Scientist: The target is a thioesterase domain-containing protein from Varibaculum, possibly just one domain of it: MTKKLVYREEVDDPIALPDLTDPEQTSRFLRSLPDVSDKCPSAQAQLIEAMGIRFHHLAGDLMVCSMPVEGNRQTLGVLHGGANAVLGETTGSLAANYAAPKDKHAVGSNIFVTHHRPAIAGRVYCVATLAQSGRTLATYFLKIFSEDGKLTASGTHTCAFVDD

The starting design is a 76-residue minibinder: GQELRDLIKEALAMIEEFAEENDNGDGDVFMVMFEAILEEHGADVNDPGNMSPAQAQQFKQQMQSLMDLVKKVAAQ

Computed backbone of the complex, before any changes:
């Protein structure tokens, strides 16, 4: 497998999270984040581009990505539930790759997503926070919010660190 | 019921055995995953709670996936 060192070139400075249980604080926080996709070549990966995923904060302890509902709808017109899993996988795997030890990269092992609310319009944002890391594994808590700051999905993503 | 309690105990025992044999942080990762599965389903280590058949099937699949990961990492 070809090495993927490029994941780690542009780490964002630390930021404090608001109270993510408060929709107004969450919405303000998410809307304040810039689009930093140009800092990371992964933004041009086939599936990431096809689903319209954009990056908003790039660090191993905190990763934020977003995705439009439009273009990712299921047959009844709301965001496809599987799109939550793709967004969560992308956000968690990107975070794990930013956290990976030198000469290693992260590959997805397990993802679990609970769908709480339908997303109907606009963008959804995934916030991945580092829950625990070990020698070969890292797991991230995932929280996915609509633009109004309401939790639409949550879960965990676990990655394995493998040699470049 | 008893099947779910046995599964919870089996998963916990596997994680604890792994952690005793491997002081490298991966045991803590497994414990966080285990706790997250329990919390999602309203269960705890002593009581699986009341799950619908669909919830119980999902719970079993998630716990089996975790135990499979523990086995895979342990074999490395």
């Amino acid at each position: 497998m070809t090495k993927k060192l490029v994941y780690r070139e542009e780490v964002d400075d630390p930021i404090a999270l608001p109270d993510l249980t408060d929709p107004e604080q969450t919405s303000r926080f998410l809307r304040s984040l810039p689009d930093v996709s140009d800092k990371c070549p992964s933004a041009q990966a086939q599936l990431i581009e096809a689903m319209g995923i954009r990056f908003h904060h790039l660090a191993g302890d905190l990763m934020v990505c977003s995705m439009p509902v439009e273009g990712n709808r299921q047959t009844l017109g709301v965001l496809h539930g599987g799109a939550n899993a793709v967004l969560g996988e992308t956000t968690g795997s990107l975070a794990a790759n930013y956290a990976a030890p030198k000469d290693k990269h992260a590959v997805g092992s397990n993802i679990f997503v609970t769908h709480h609310r339908p997303a109907i319009a606009g963008r959804v944002y995934c916030v991945a926070t580092l829950a625990q890391s070990g020698r070969t594994l890292a797991t991230y808590f995932l929280k996915i919010f609509s633009e109004d700051g309401k939790l639409t999905a949550s879960g965990t993503h676990t990655c394995a660190f493998v040699d470049d | 019921g008893q099947e779910l309690r046995d599964l919870i105990k089996e998963a916990l025992a596997m994680i604890e055995e792994f952690a005793e044999e491997n002081d490298n942080g991966d045991g803590d990762v497994f414990m966080v995953m285990f706790e997250a599965i329990l919390e999602e389903h309203g269960a705890d280590v002593n009581d699986p709670g009341n799950m619908s058949p669909a919830q119980a099937q999902q719970f079993k699949q998630q716990m089996q996936s975790l135990m499979d990961l523990v086995k895979k990492v342990a074999a490395q």

Where do they meet?

Colleague: On target strands that include N110, F112, T114, Q132, L137, T139, F141, T156 and T158, and on the loop G134, R135, T136. The binder's second helix lies against the strands, assisted by its third, while binder N24 and D26 meet the loop. All structures and binding effects here are a model's best guesses, not measurements. Each mutant is compared with the reference, the best design so far.

Scientist: Does L69R reduce the binder's affinity?

Colleague: Yes, predicted affinity falls sharply. Binder L69, in the third helix, grazes target S109, N110 and T158, whereas the mutant has no reliable docked position. A long, charged side chain is probably hard to accommodate there.

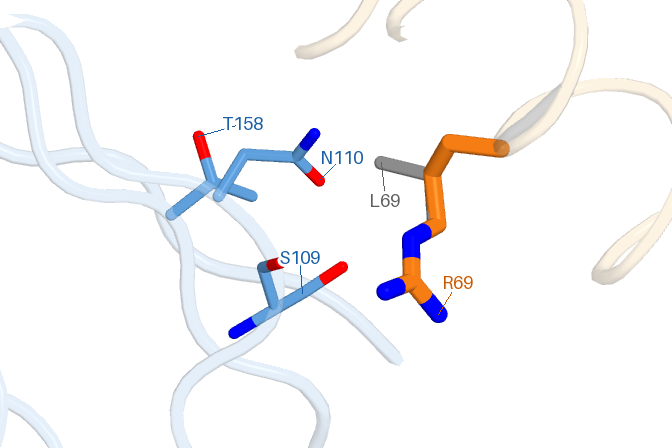
L69R overlaid on the reference pose near S109, N110 and T158, with the old side chain gray, the new one orange and target residues blue, as in all close-ups. Only one of the repeated predictions is pictured each time, with dashes for its possible hydrogen bonds; a bond that most other predictions lack is treated as absent in the text.

Scientist: Are G25A, D26E and V73L together bad news for binding?

Colleague: Yes, modelled binding suffers badly. Binder G25 brushes target S133 and G134, and V73 rests on L137. D26, early in the second helix, hydrogen-bonds to the target backbone at R135, T136 and L137, and to the T136 side chain. The mutant finds no convincing placement. Glutamate may be too long for that network, but the other mutations could share the blame.

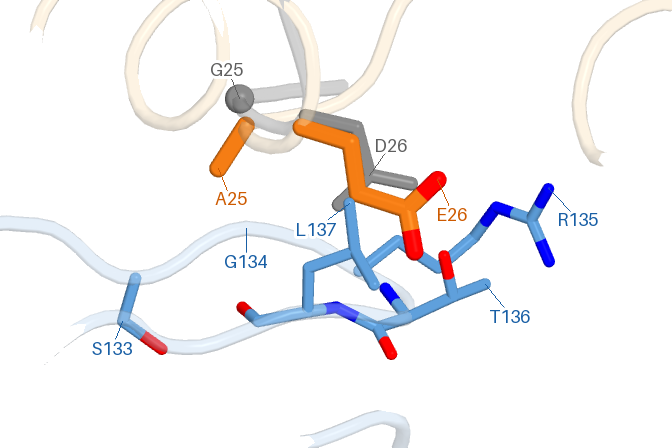
D26E and G25A overlaid on the reference pose beside target S133 through L137.

Scientist: Would D26Y make the binder better?

Colleague: Probably not; the prediction is far worse, with no dependable pose. Aspartate's compact carboxylate can accept hydrogen bonds from neighboring backbone NH groups, which a bulky tyrosine presumably cannot reproduce.

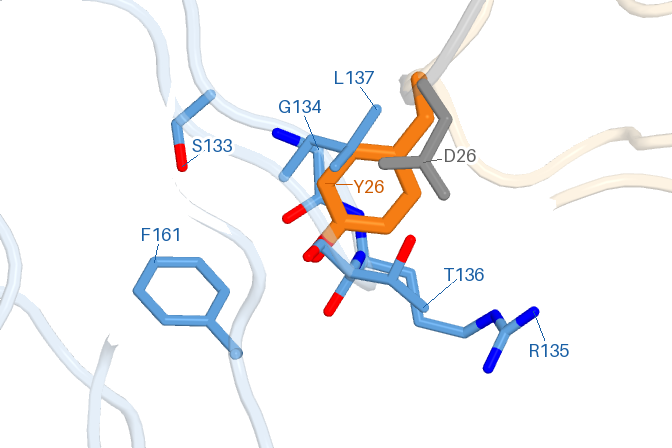
D26Y overlaid on the reference pose with target S133 through L137 and F161.

Scientist: Rate D26R with E40Q and L69M: helps, hurts, or neutral?

Colleague: It hurts predicted binding severely. Binder E40, farther along the second helix, hydrogen-bonds to target T114 in the reference, but the mutant's placement is uncertain. Arginine donates hydrogen bonds where D26 accepts them, making it a suspect, though no mutation is isolated.

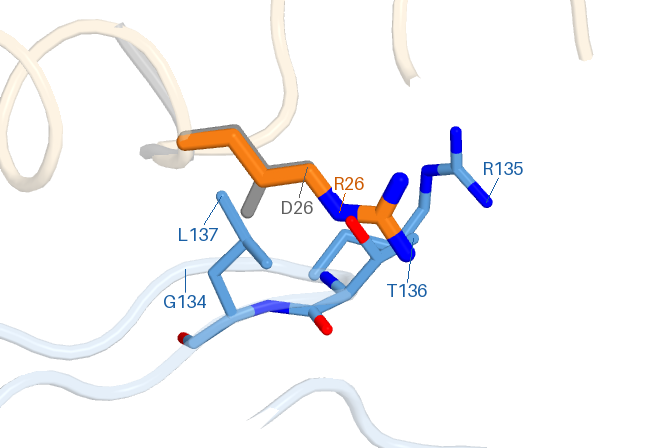
D26R overlaid on the reference pose beside target G134 through L137.

Scientist: If the D26S, V29T, E40M mutant were made, would it lose grip?

Colleague: Yes, its grip is expected to loosen greatly, and no clear pose emerges. Binder V29 normally nestles among target Q132, S133, L137 and T139. The mutant makes that spot more polar, removes the carboxylate at the loop and gives up the partner for T114. Any of these could matter.

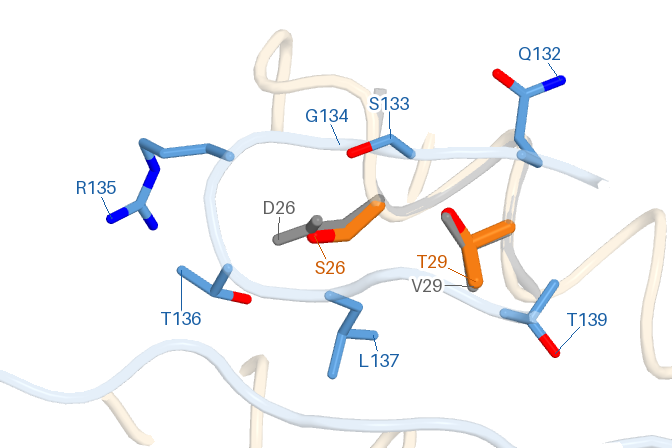
V29T and D26S overlaid on the reference pose with target Q132 through L137 and T139.

Scientist: Does A36L reduce affinity?

Colleague: Yes, computed affinity decreases. Binder A36, in the second helix, only skims target T156, and with leucine the docking becomes uncertain. The helix may lie too close to the strands for a larger side chain.

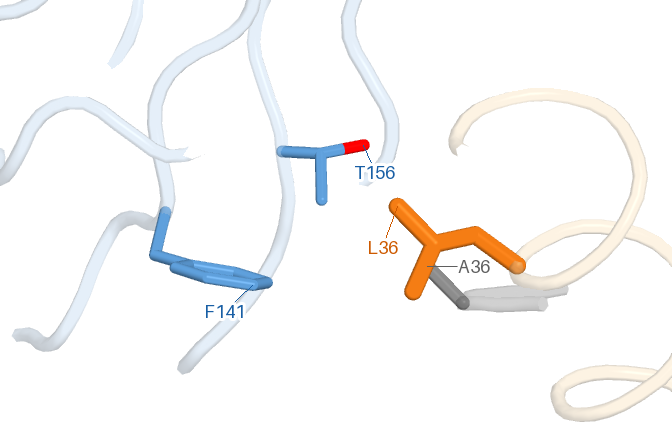
A36L with target F141 and T156.

Scientist: Is L69F bad news for binding?

Colleague: No, the prediction is about neutral. Where leucine only grazes the target, phenylalanine sits against S109, L137 and T158. The position seems to tolerate a large nonpolar group, but the extra contact brings no evident gain, so the reference keeps leucine.

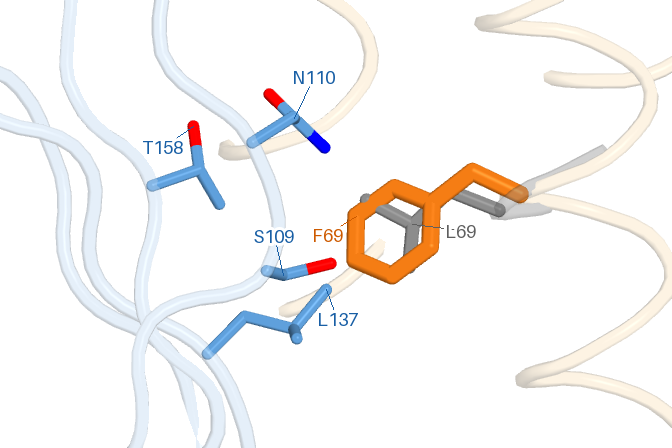
L69F with target S109, N110, L137 and T158.

Scientist: Would D26V, D28E and L69F make the binder better?

Colleague: Probably not; the mutant looks far worse in the model and has no settled pose. L69F is tolerated alone, so suspicion falls on the others. Valine cannot make D26's side-chain hydrogen bonds, while D28E lengthens a binder residue that leans on target Q132.

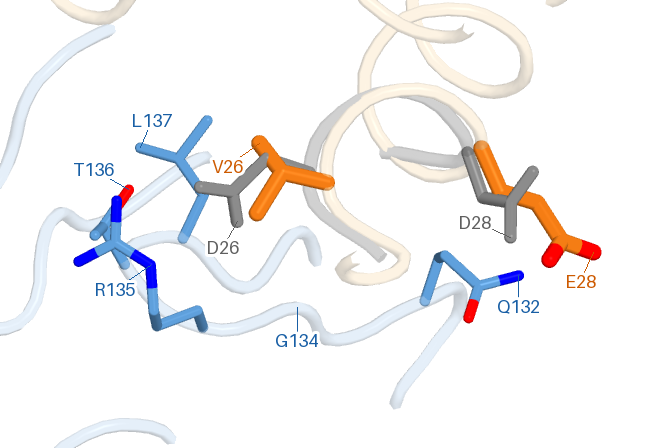
D26V and D28E overlaid on the reference pose with target Q132 and G134 through L137.

Scientist: How does D26H rate?

Colleague: It hurts predicted binding greatly, leaving no trustworthy pose. Histidine can hydrogen-bond, but its ring lacks aspartate's shape and charge. Polarity alone apparently does not satisfy the target loop.

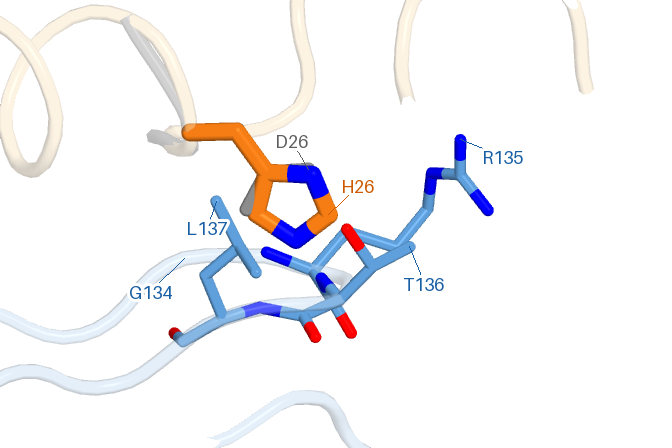
D26H overlaid on the reference pose beside target G134 through L137.

Scientist: Would an M33A mutant lose grip?

Colleague: Yes, its modelled grip loosens drastically. Binder M33 reaches from the second helix to target N110, T139 and T158, and with alanine the model cannot place the binder confidently. Methionine's flexible, nonpolar chain probably fills a space that a methyl group leaves empty.

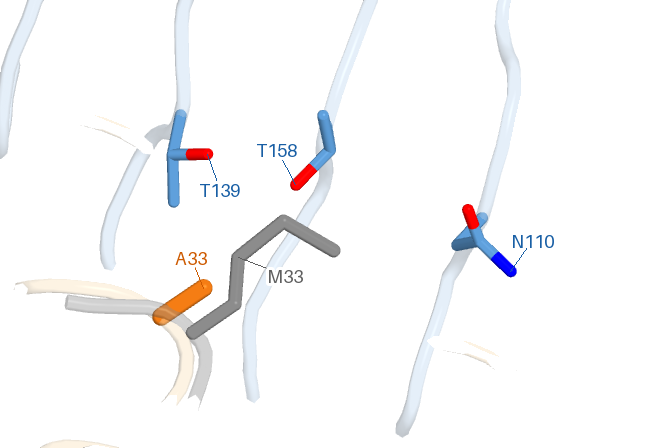
M33A with target N110, T139 and T158.

Scientist: Does D26L reduce affinity?

Colleague: Yes, predicted affinity drops steeply, and the pose is unresolved. Leucine branches much like aspartate but has no side-chain oxygens, which suggests that shape alone cannot replace the hydrogen bonds to the loop.

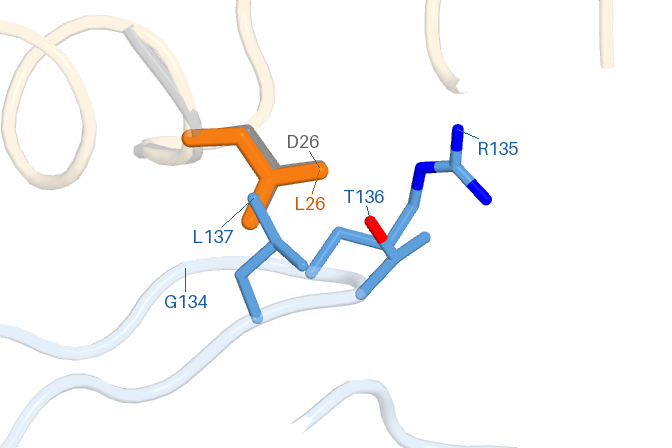
D26L overlaid on the reference pose beside target G134 through L137.

Scientist: Is D26K bad news?

Colleague: Yes, computed binding suffers heavily, with no reliable docking. Lysine offers a long, positive donor where the target backbone seems to want a short, negative acceptor.

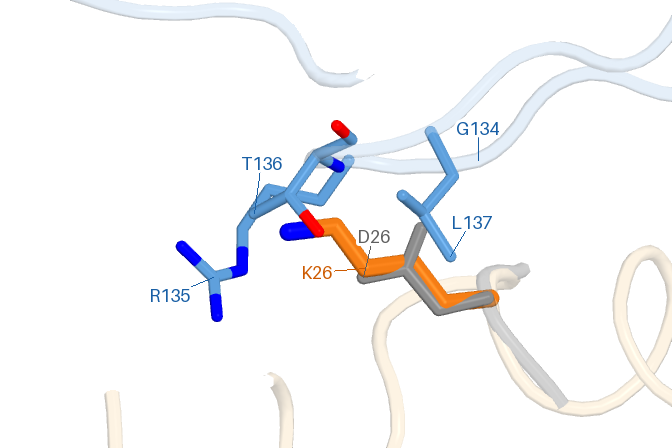
D26K overlaid on the reference pose beside target G134 through L137.

Scientist: Would D26Y, F30M and E40R make the binder better?

Colleague: Probably not; the prediction is much worse and gives no firm pose. Binder F30 normally lies against target L137, and E40 bonds to T114. D26Y is already very damaging alone, so this says little about the other mutations.

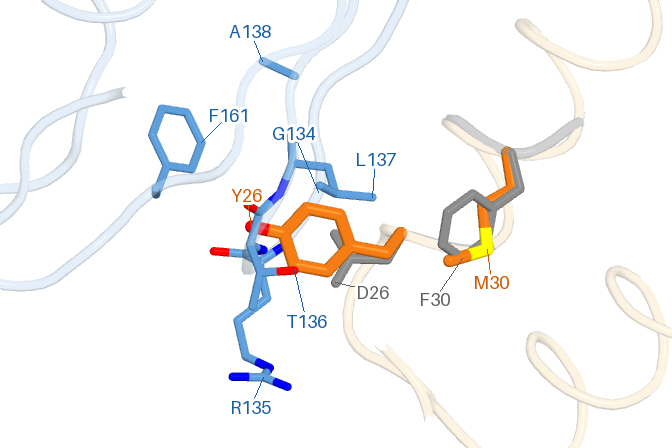
D26Y and F30M overlaid on the reference pose with target G134 through A138 and F161.

Scientist: Rate E40R by itself.

Colleague: It helps predicted binding, and this mutant becomes the reference. Glutamate's hydrogen bond to target T114 gives way to arginine lying against F112 and bonding to T156, although binder D26 loses its packing against L137. Arginine's length plausibly lets it cover the aromatic ring and still reach a hydroxyl. D26Y may have masked that benefit earlier.

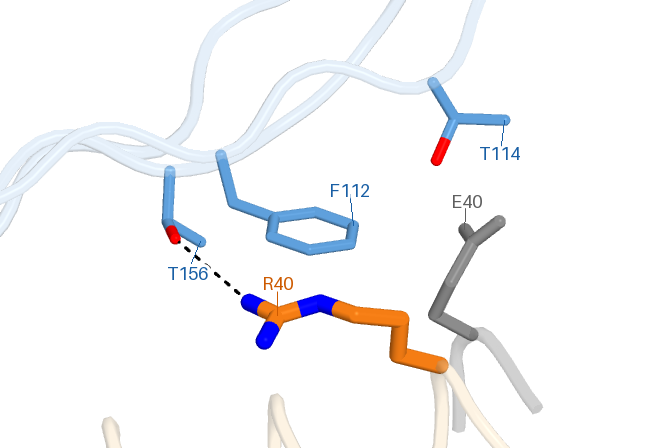
E40R with target F112, T114 and T156.

Scientist: Would a mutant with E35Q, R40E and S65E lose grip?

Colleague: Yes, its grip is expected to loosen. Position 40 returns to bonding with target T114, giving up F112 and T156. Binder position 35 makes no lasting contact either way, and E65 merely brushes N110 and F112, where serine had no stable contact. Undoing the arginine is the likeliest cause, though it is not isolated.

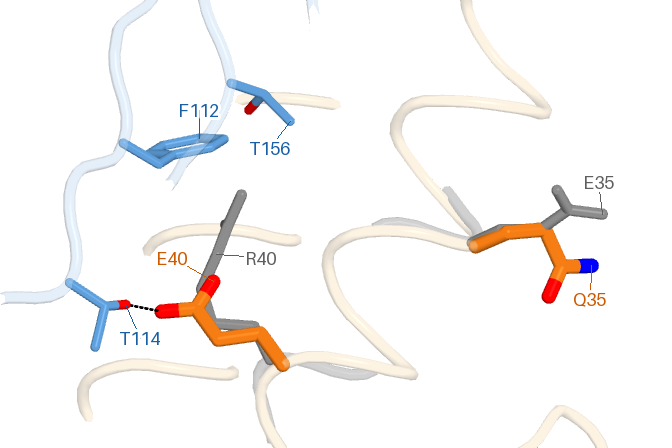
R40E and E35Q with target F112, T114 and T156.

Scientist: Do D28E, R40M and L69F reduce affinity?

Colleague: Yes, affinity decreases in the model. Binder E28 still meets target Q132, and F69 rests on S109, L137 and T158. M40 contacts F112 and G155 but loses the hydrogen bond to T156. Added packing by binder D26 on L137, and by V29 and V32 on T139, evidently does not compensate.

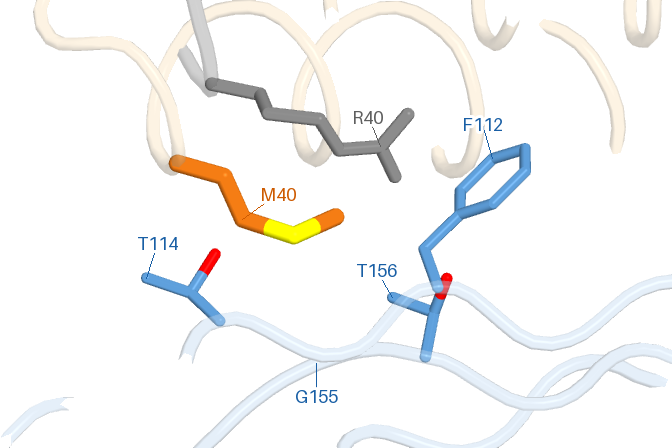
R40M with target F112, T114, G155 and T156.

Scientist: Is R40M alone bad news?

Colleague: Yes, predicted binding suffers. Methionine keeps the contact with target F112 but not the bond to T156, while binder D26, M33 and I37 pick up L137, N110 and F112, respectively. Covering the ring seems insufficient without arginine's charged, hydrogen-bonding tip.

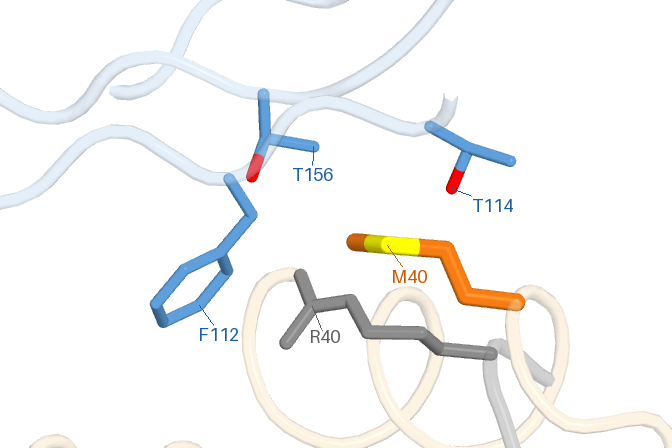
R40M with target F112, T114 and T156.

Scientist: Would R40Q make the binder better?

Colleague: Probably not; the prediction is worse. Glutamine only grazes target F112, T114 and G155, and the T156 bond disappears, though binder D26, V29 and V32 gain some packing. It is polar, but perhaps too short to do arginine's job.

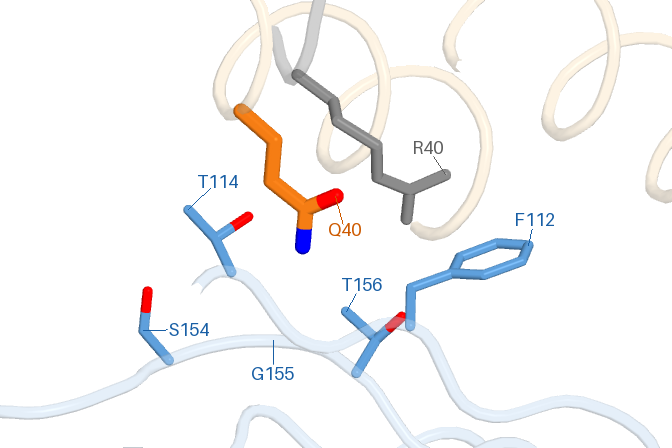
R40Q with target F112, T114 and S154 through T156.

Scientist: Rate N24D, V32T and Q62E together.

Colleague: They help predicted binding greatly, and this mutant becomes the reference. Binder D24, in the loop before the second helix, keeps asparagine's backbone hydrogen bond and packing with target R135 and adds a salt bridge to it. T32 retains valine's contacts with Q132 and F141 and adds A131 and T139. E62, in the third helix, rests on F112 as glutamine does. Elsewhere, binder D26, V29 and M33 regain L137, T139 and N110, respectively, while R40 leaves F112 and T156. The salt bridge is an appealing explanation, but no mutation can be credited separately.

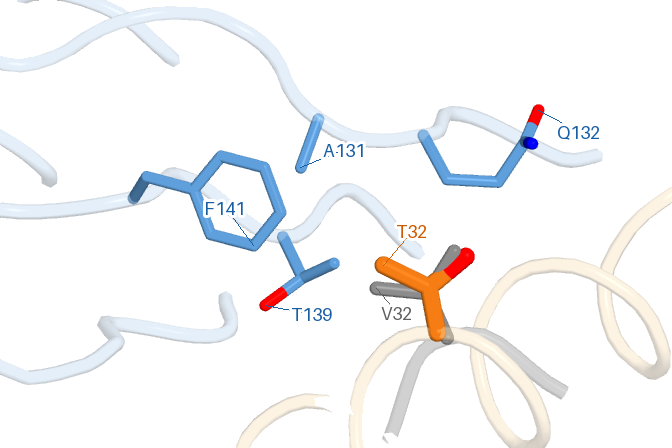
V32T with target A131, Q132, T139 and F141.

Scientist: Which design is best overall?

Colleague: That one, carrying N24D, V32T, E40R and Q62E: GQELRDLIKEALAMIEEFAEENDDGDGDVFMTMFEAILERHGADVNDPGNMSPAQAQQFKQEMQSLMDLVKKVAAQ

Its predicted binding is far better than the start's, with a confidently modelled interface. Binder R40 now hydrogen-bonds to target T114 and touches G155, so its value may not depend on T156 specifically. Binder I37, E62 and S65 surround F112, and Q58 bonds to the backbone of V113.

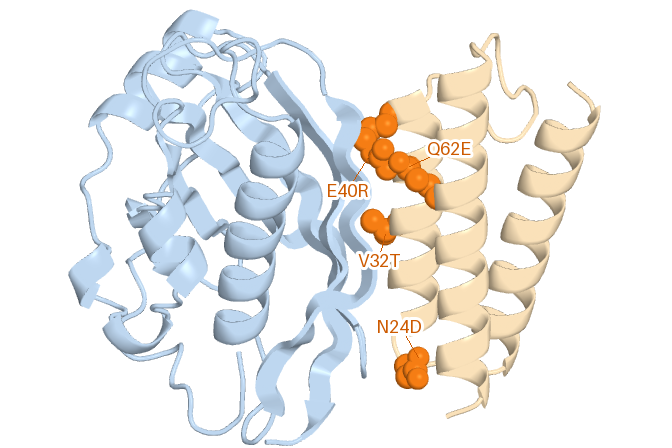
The final complex, with the target pale blue, the binder pale orange and side chains that differ from the start as orange spheres.

Scientist: So what does this target want from a binder?

Colleague: The predictions favor aspartate at binder position 26, bonding to the target backbone from R135 to L137; every mutant that replaces it fares far worse. Along the strands, they favor methionine at 33, a small residue at 36, and arginine at 40 over glutamate, methionine or glutamine. V29 and F30 supply nonpolar contact with target L137, though neither is tested alone. Aspartate at 24 beside target R135, threonine at 32 and glutamate at 62 are favored as a set. Position 69 accepts leucine or phenylalanine. The predictions argue against arginine there, shrinking 33 to alanine or enlarging 36 to leucine, and against assuming that more contact means tighter binding.